A site built from loops and neighbouring helices poses a mixed chemical problem: a binder must cover greasy side chains while finding partners for the backbone groups and charges beside them. The target here is a GntR family transcriptional regulator from Eubacteriales, possibly a single domain of it, and the binder is a 71-residue minibinder. Every structure described, like every gain or loss, is computed rather than measured.

The target sequence is MNIEFNSREPLYVQIISHIKKEVICGNLNYGDVIPSRRELAEELEVNPNTVQRAYKEMESLNMIKTERNSLSTIAIDEEYMKIIKREYIEENFKLFRDSMKAIKVPKEELIELIKMEY

The starting binder is SYEEALRVLLDYFDPDSQVEVRALLARFASGEVSAAEATEEFRELLDRKLPGATPKEKRIIVESFQNVMAN

This is the structural model for those sequences.
Amino acid sequence: MNIEFNSREPLYVQIISHIKKEVICGNLNYGDVIPSRRELAEELEVNPNTVQRAYKEMESLNMIKTERNSLSTIAIDEEYMKIIKREYIEENFKLFRDSMKAIKVPKEELIELIKMEY
Amino acid sequence: SYEEALRVLLDYFDPDSQVEVRALLARFASGEVSAAEATEEFRELLDRKLPGATPKEKRIIVESFQNVMAN
């Protein structure tokens, strides 16, 4: 697992965001095993407590599950993934829309850009 | 924004340590210390308060501190 960390979000949040993206894009699926907390901390070169915080938060959100004395597995099923994907799309579109409105880009120009560039 | 950068930075620290971080930022904002002096003091504070942080984590947390000062 490779994450390019930035300094504008907490590290544990960036780990969670990465897992969400991997599920949305189909690289991780329901029931897939994810690395142990120690393995991931070693791979990412972060304190194990950082990974533990991310994993506990993901457990509380029902994104992963951990059976006693077992590795964690993806608990995001197809219906949950659709919700997460919609939220991701909506959040990013709102940021884009607000940024473009701030400089008064007409809707028709945005539509044409999408046709040409997307 | 300043508030977003500050929230990210403070999330690394417990409440008592947050008091010290805020005090250092206040000394920077008042001109008592330069950005370079504040960064050096912050590195010392970071080593003391988060001794378990890896070198990679410490670099990122220092950048987070510098983001706050830049706002």
């Amino acid at each position: 697992m490779n994450i390019e960390f930035n300094s504008r979000e907490p590290l544990y949040v960036q780990i969670i965001s990465h897992i969400k993206k991997e599920v949305i894009c189909g690289n991780l699926n329901y029931g897939d095993v994810i690395p142990s907390r120690r393995e991931l901390a070693e791979e990412l070169e972060v304190n194990p407590n950082t990974v533990q915080r991310a994993y506990k938060e993901m457990e509380s959100l029902n994104m992963i599950k951990t059976e006693r004395n077992s590795l964690s597995t993806i608990a995001i099923d197809e219906e949950y993934m659709k919700i997460i994907k919609r939220e991701y799309i909506e959040e990013n579109f709102k940021l884009f829309r607000d940024s473009m409105k701030a400089i008064k880009v007409p809707k028709e120009e945005l539509i044409e850009l999408i046709k040409m560039e997307y | 924004s300043y508030e977003e950068a500050l929230r990210v930075l403070l999330d690394y620290f417990d409440p008592d340590s947050q008091v010290e971080v805020r005090a250092l930022l206040a000394r920077f904002a008042s001109g008592e210390v330069s950005a370079a002096e504040a960064t050096e003091e912050f590195r010392e504070l970071l080593d003391r308060k988060l001794p378990g942080a890896t070198p990679k984590e410490k670099r990122i947390i220092v950048e987070s501190f510098q983001n706050v000062m830049a706002n």

Each candidate is compared with the baseline, the best design so far, which at first is the starting binder.

How should a binder with glutamate in place of Ile60 and serine in place of Asn67 rank against the baseline? Far below it, by prediction. In the binder's fourth helix, Ile60 rests against the target's Phe5, Ser7 and Leu11, while Asn67 hydrogen-bonds to Ser7 and its backbone. The candidate has no reliable docked structure. A charge on that greasy patch is plausibly costly, though the shortened side chain at 67 may share the blame.

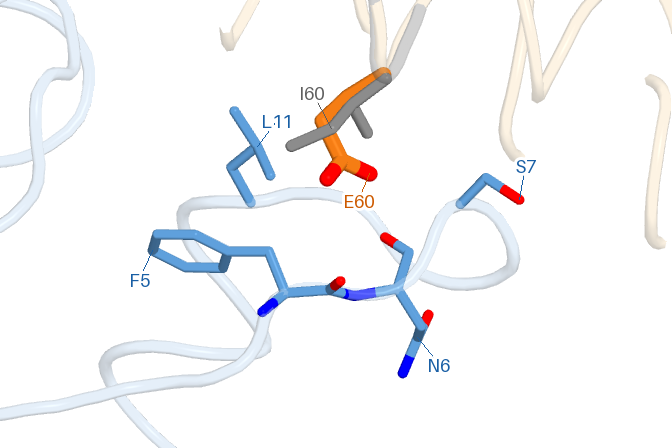
Glutamate in place of Ile60, overlaid on the earlier pose near target Phe5, Ser7 and Leu11, with the old side chain gray, the new one orange and target residues blue. Here and below, any dashes link polar atoms that lie close in one sampled model; the text goes by what most predictions agree on, which may be fewer bonds.

Is serine in place of both Asp11 and Thr54 expected to be deleterious to binding? Yes, severely. Asp11, in the binder's first helix, forms a salt bridge with target Arg53. Thr54, in a binder loop, hydrogen-bonds to the backbone of target Glu45 and lies against Glu45 and Val46. Removing a charge and a methyl group leaves no dependable pose, and this pair cannot show which loss matters.

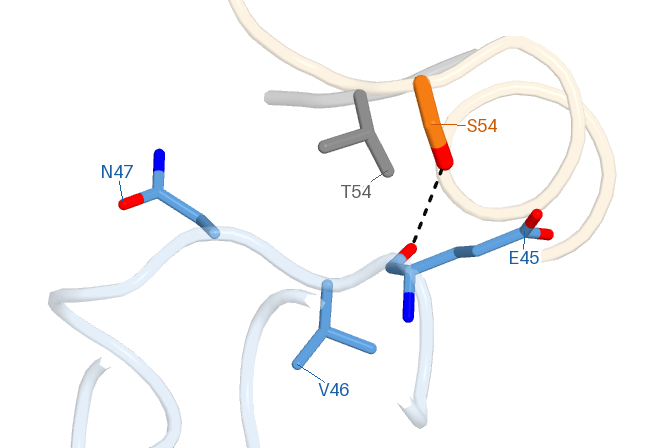
Serine in place of Thr54, near target Glu45, Val46 and Asn47.

Would tyrosine in place of Asn67 make a stronger or a weaker candidate? Weaker, the prediction suggests. The ring settles against target Arg8, but the hydrogen bonds to Ser7 disappear. The new packing apparently fails to repay the loss of a compact amide suited to this polar loop.

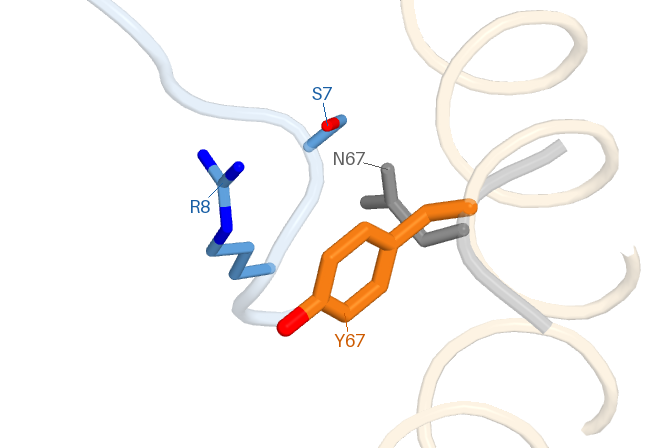
Tyrosine in place of Asn67, near target Ser7 and Arg8.

Is asparagine in place of Glu57 a gain or a loss for binding? A large predicted loss. From the fourth helix, Glu57 lies against the target's Leu11, Val46 and Asn47, hydrogen-bonding to Thr50 and the Asn47 backbone. With asparagine, no convincing complex emerges. A shorter, neutral side chain probably cannot reproduce both the packing and the polar reach.

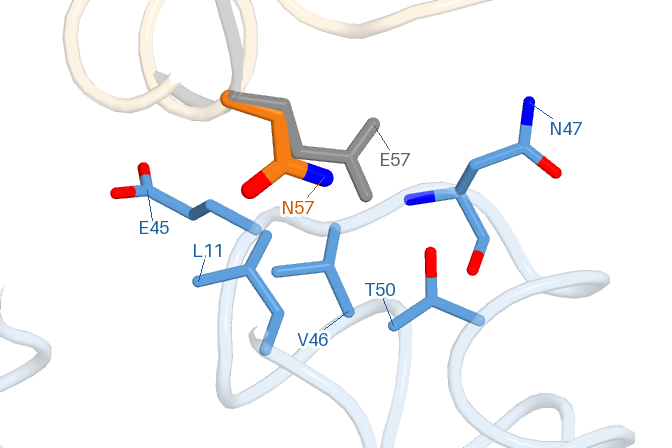
Asparagine in place of Glu57, overlaid on the earlier pose near target Leu11, Val46, Asn47 and Thr50.

How does binding shift, if at all, with tryptophan in place of Glu63? It is predicted to shift sharply downward. Glu63, also in the fourth helix, only grazes target Ser7, yet the candidate cannot be placed with confidence. So light a contact does not explain the result; added bulk or lost charge might.

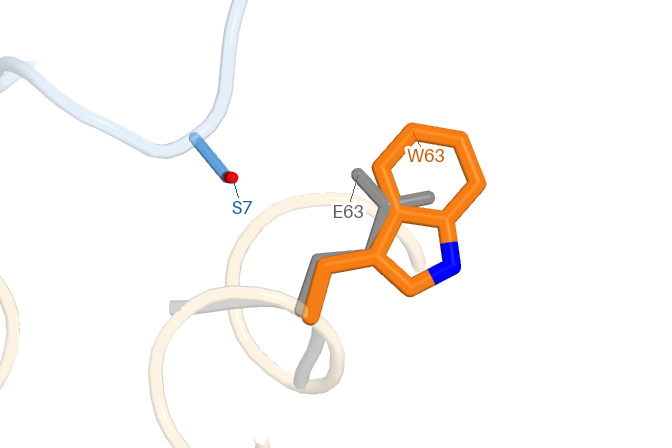
Tryptophan in place of Glu63, near target Ser7.

Is the interaction likely to be reinforced by threonine in place of Ser64? Yes, it is predicted to be reinforced. Serine at this fourth-helix position hardly reaches target Ser7, whereas threonine hydrogen-bonds to its backbone. The extra methyl group may hold the hydroxyl in a useful orientation. Thr64 is carried into the baseline.

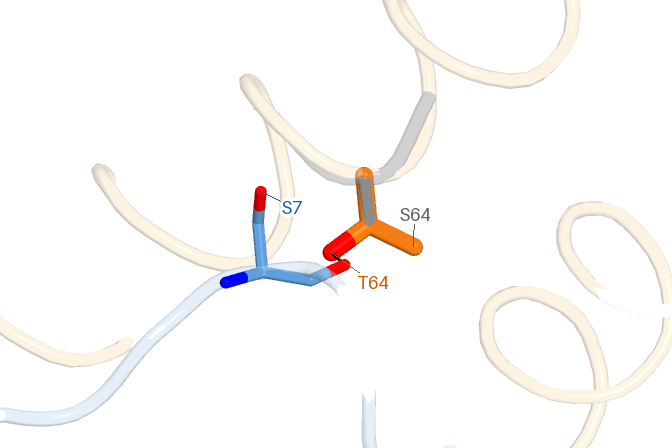
Threonine in place of Ser64, near target Ser7.

Where should lysine in place of Ile60, with leucine in place of Thr64, rank against the baseline? Its predicted binding falls far below, with no trustworthy pose. Lysine brings a charge to where isoleucine meets target Phe5 and Leu11, and leucine lacks the hydroxyl that bonds to the Ser7 backbone. Both charges have now fared badly at position 60, but each came with another change.

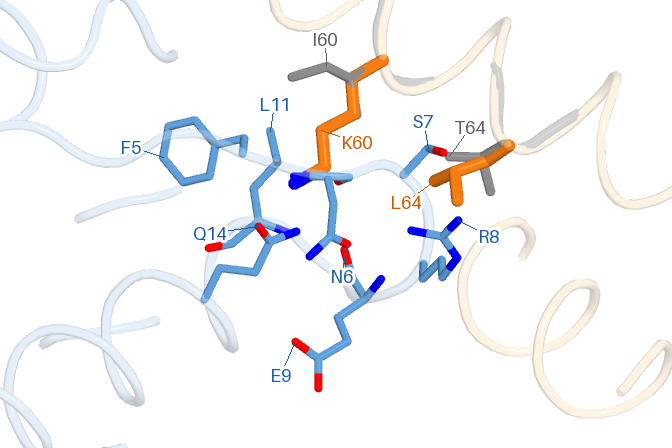
Lysine in place of Ile60 and leucine in place of Thr64, overlaid on the earlier pose near target Phe5, Ser7 and Leu11.

Is leucine in place of Glu57, with arginine in place of Glu63, deleterious to binding? Yes, strongly so in the prediction, which settles on no clear complex. Leucine might preserve packing against target Leu11 and Val46, but its side chain cannot hydrogen-bond to Asn47 or Thr50. Arginine meanwhile reverses the charge near Ser7. Either change could be responsible.

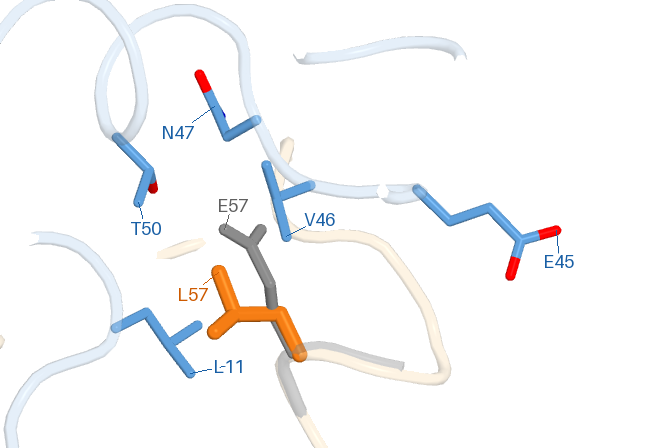
Leucine in place of Glu57, overlaid on the earlier pose near target Leu11, Val46, Asn47 and Thr50.

Would phenylalanine in place of Tyr12 give a stronger or a weaker binder? Much weaker, as modelled. From the first helix, either ring lies against target Leu11, so the contacts do not account for the drop. The only chemical difference is tyrosine's hydroxyl, which by inference matters here.

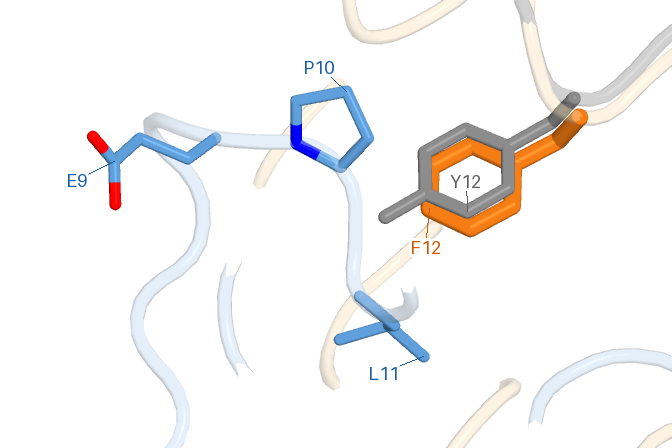
Phenylalanine in place of Tyr12, near target Glu9, Pro10 and Leu11.

Does leucine in place of Tyr12 count as a gain or a loss? A heavy computed loss. Where tyrosine meets target Leu11, leucine removes the ring as well as the hydroxyl, and the binder's placement becomes uncertain. Together with phenylalanine, this suggests that hydrophobicity alone is insufficient.

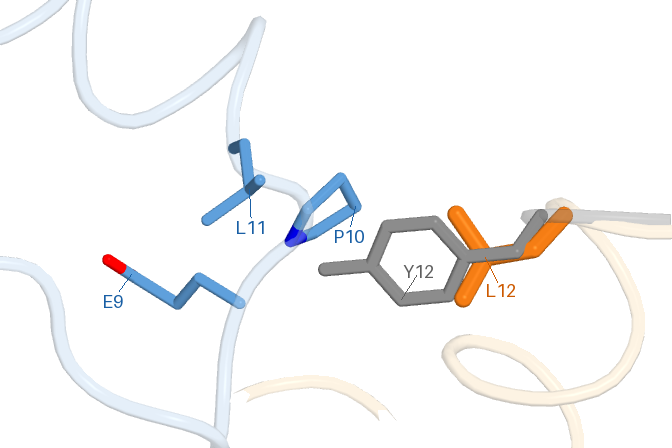
Leucine in place of Tyr12, near target Glu9, Pro10 and Leu11.

Which way, if any, does binding move with lysine in place of Glu63? Predicted binding moves downward. Lysine brushes target Ser7 just as glutamate does, so the contacts offer no explanation. Tryptophan, arginine and lysine all remove the negative charge, which may help through longer-range electrostatics or by steadying the binder's helix.

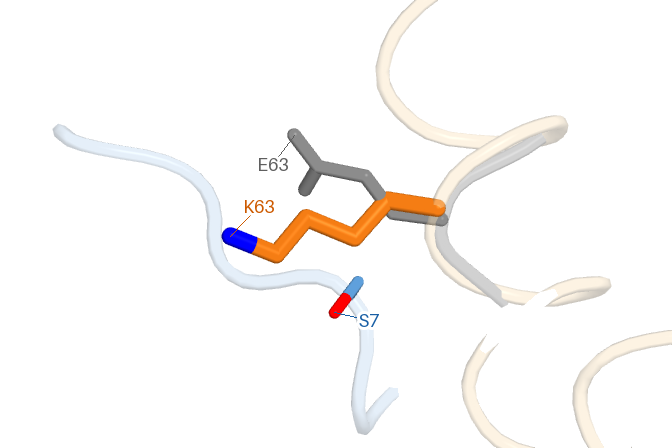
Lysine in place of Glu63, near target Ser7.

Is the interaction likely to be reinforced by serine in place of Asp11 and leucine in place of Lys56? Yes, the computed binding improves. Position 11 trades its salt bridge with target Arg53 for a hydrogen bond made through its own backbone. In the fourth helix, Lys56 touches target Phe5 and hydrogen-bonds to the Leu44 backbone; leucine gives up that bond and nestles against Phe5 and Glu45. The binder's Ile60 also gains contact with target Asn6. A nonpolar neighbour plausibly suits Phe5, but neither change can claim the credit alone. Both join Thr64 in the baseline.

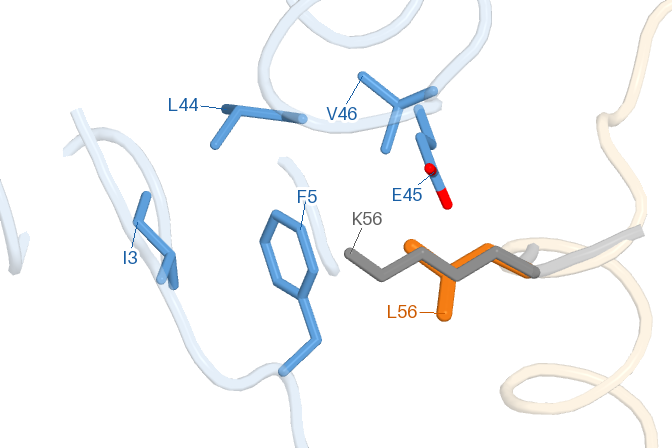
Leucine in place of Lys56, near target Phe5, Leu44 and Glu45.

How should isoleucine in place of Thr54 rank against this baseline? Far lower in predicted binding, with no well-defined pose. Isoleucine keeps the branched shape that fits against target Glu45 and Val46, but adds bulk and has no hydroxyl for the Glu45 backbone. Shape or polarity, or both, may be at fault.

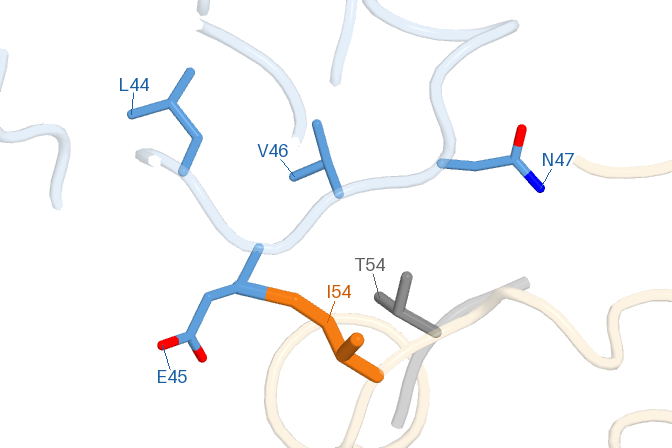
Isoleucine in place of Thr54, near target Leu44, Glu45 and Val46.

Is serine in place of Thr54, with no accompanying change, deleterious? Yes, the predicted harm is large. The hydrogen bond to the target's Glu45 backbone survives, but the packing against Glu45 and Val46 goes. Binder Leu56 also loses target Phe5, and binder Ile60 loses target Leu11. Threonine's methyl group seems to help seat the neighbouring helix. Since the baseline already carries Ser11, this also points to Ser54 as the likelier trouble when those serines were first paired.

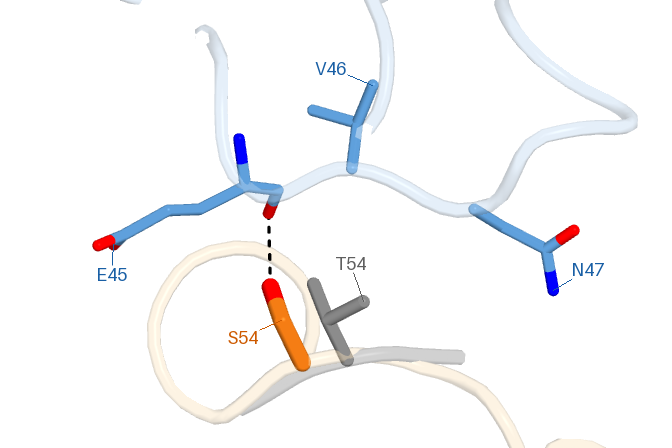
Serine in place of Thr54, near target Glu45, Val46 and Asn47.

Would glutamate in place of Val8, with phenylalanine in place of Tyr12, make a stronger or a weaker candidate? Far weaker, by prediction, and its docking is unresolved. Val8, in the first helix, sits against target Arg8, Glu9 and Pro10, where a new acid might be repelled by Glu9. In this baseline Tyr12 hydrogen-bonds to the Leu11 backbone as well as touching that residue, suggesting a role for its hydroxyl. Phenylalanine already fares badly alone, so glutamate's share is unknown.

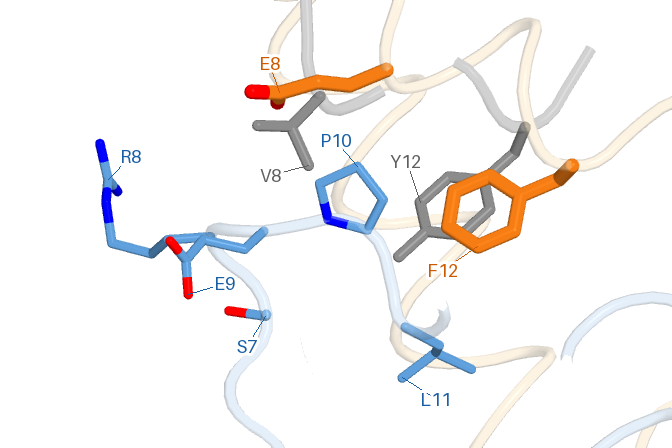
Glutamate in place of Val8 and phenylalanine in place of Tyr12, near target Arg8, Glu9, Pro10 and Leu11.

Are leucine in place of Val8 and methionine in place of Leu56 together a gain or a loss? A large loss in modelled binding. Leu8 still meets target Arg8, Glu9 and Pro10, and Met56 still meets Phe5 and Glu45. However, binder Ser11 loses its backbone hydrogen bond to target Arg53, and Tyr12 loses its packing and hydrogen bonding with Leu11. The longer side chains may nudge the first helix away, though their effects cannot be separated.

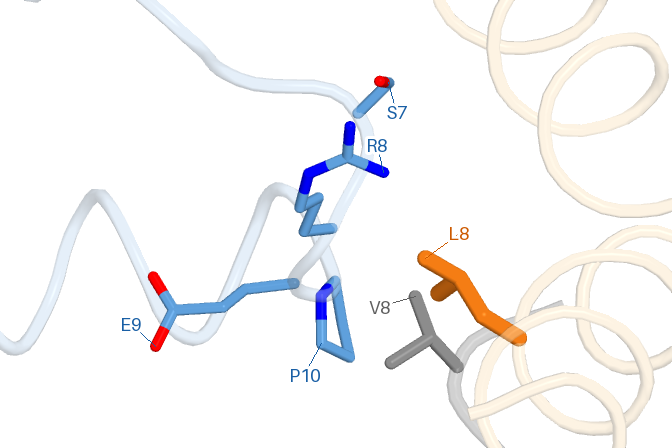
Leucine in place of Val8, near target Arg8, Glu9 and Pro10.

How does binding shift with phenylalanine in place of Gly52 and aspartate in place of Glu57? Steeply downward in the prediction, leaving no credible pose. Gly52 hydrogen-bonds to target Asn47 through its backbone, and a ring could crowd or reshape this binder loop. Aspartate keeps the charge of Glu57 but, like asparagine, may be too short to reach Thr50 and the Asn47 backbone. Either could contribute.

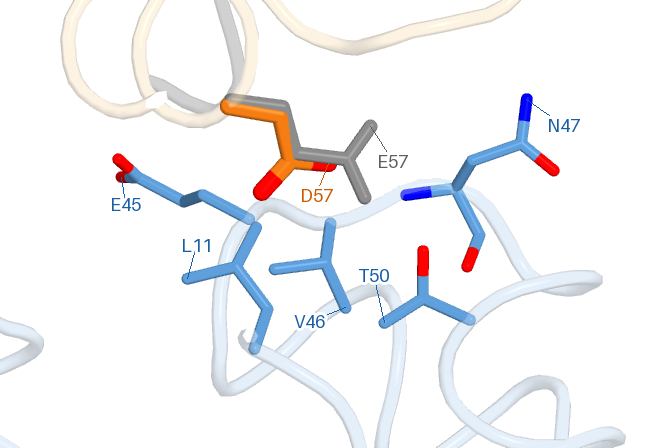
Aspartate in place of Glu57, overlaid on the earlier pose near target Leu11, Val46, Asn47 and Thr50.

The best design overall carries serine in place of Asp11, leucine in place of Lys56 and threonine in place of Ser64. It is predicted to bind better than the starting binder, and its modelled interface is confident.

Its sequence is SYEEALRVLLSYFDPDSQVEVRALLARFASGEVSAAEATEEFRELLDRKLPGATPLEKRIIVETFQNVMAN

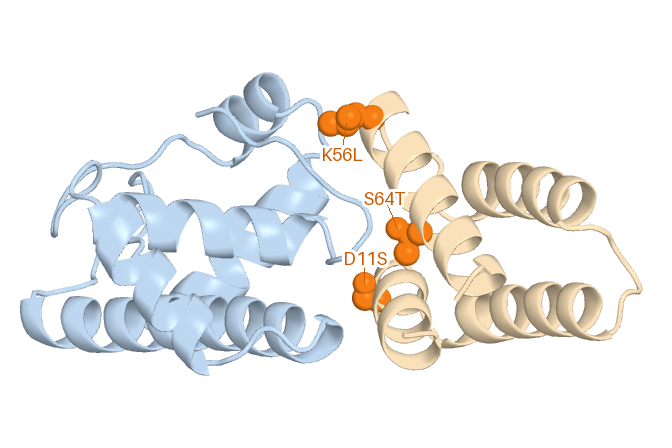
The whole final complex, with the target pale blue, the binder pale orange and the side chains that differ from the start as orange spheres.

The predictions favor a binder that covers the target's Phe5 and Leu11 while supplying well-placed polar partners to the nearby loops. The clearest preferences are tyrosine at binder position 12 for Leu11, threonine at 54 for Glu45 and Val46, and glutamate at 57 for Asn47 and Thr50. Target Ser7 is best served by threonine at 64 and asparagine at 67, with glutamate retained at 63 for reasons the contacts leave unclear.

Evidence from paired changes more tentatively favors compact nonpolar side chains at Val8, Leu56 and Ile60, glycine at 52, and serine at 11 alongside Leu56, so a salt bridge to target Arg53 appears dispensable. The predictions discourage charge at 60, bulky rings at 63 or 67, and shortening Glu57. They also warn against seemingly mild trimming, since removing just the hydroxyl of Tyr12 or the methyl group of Thr54 carries a large computed cost.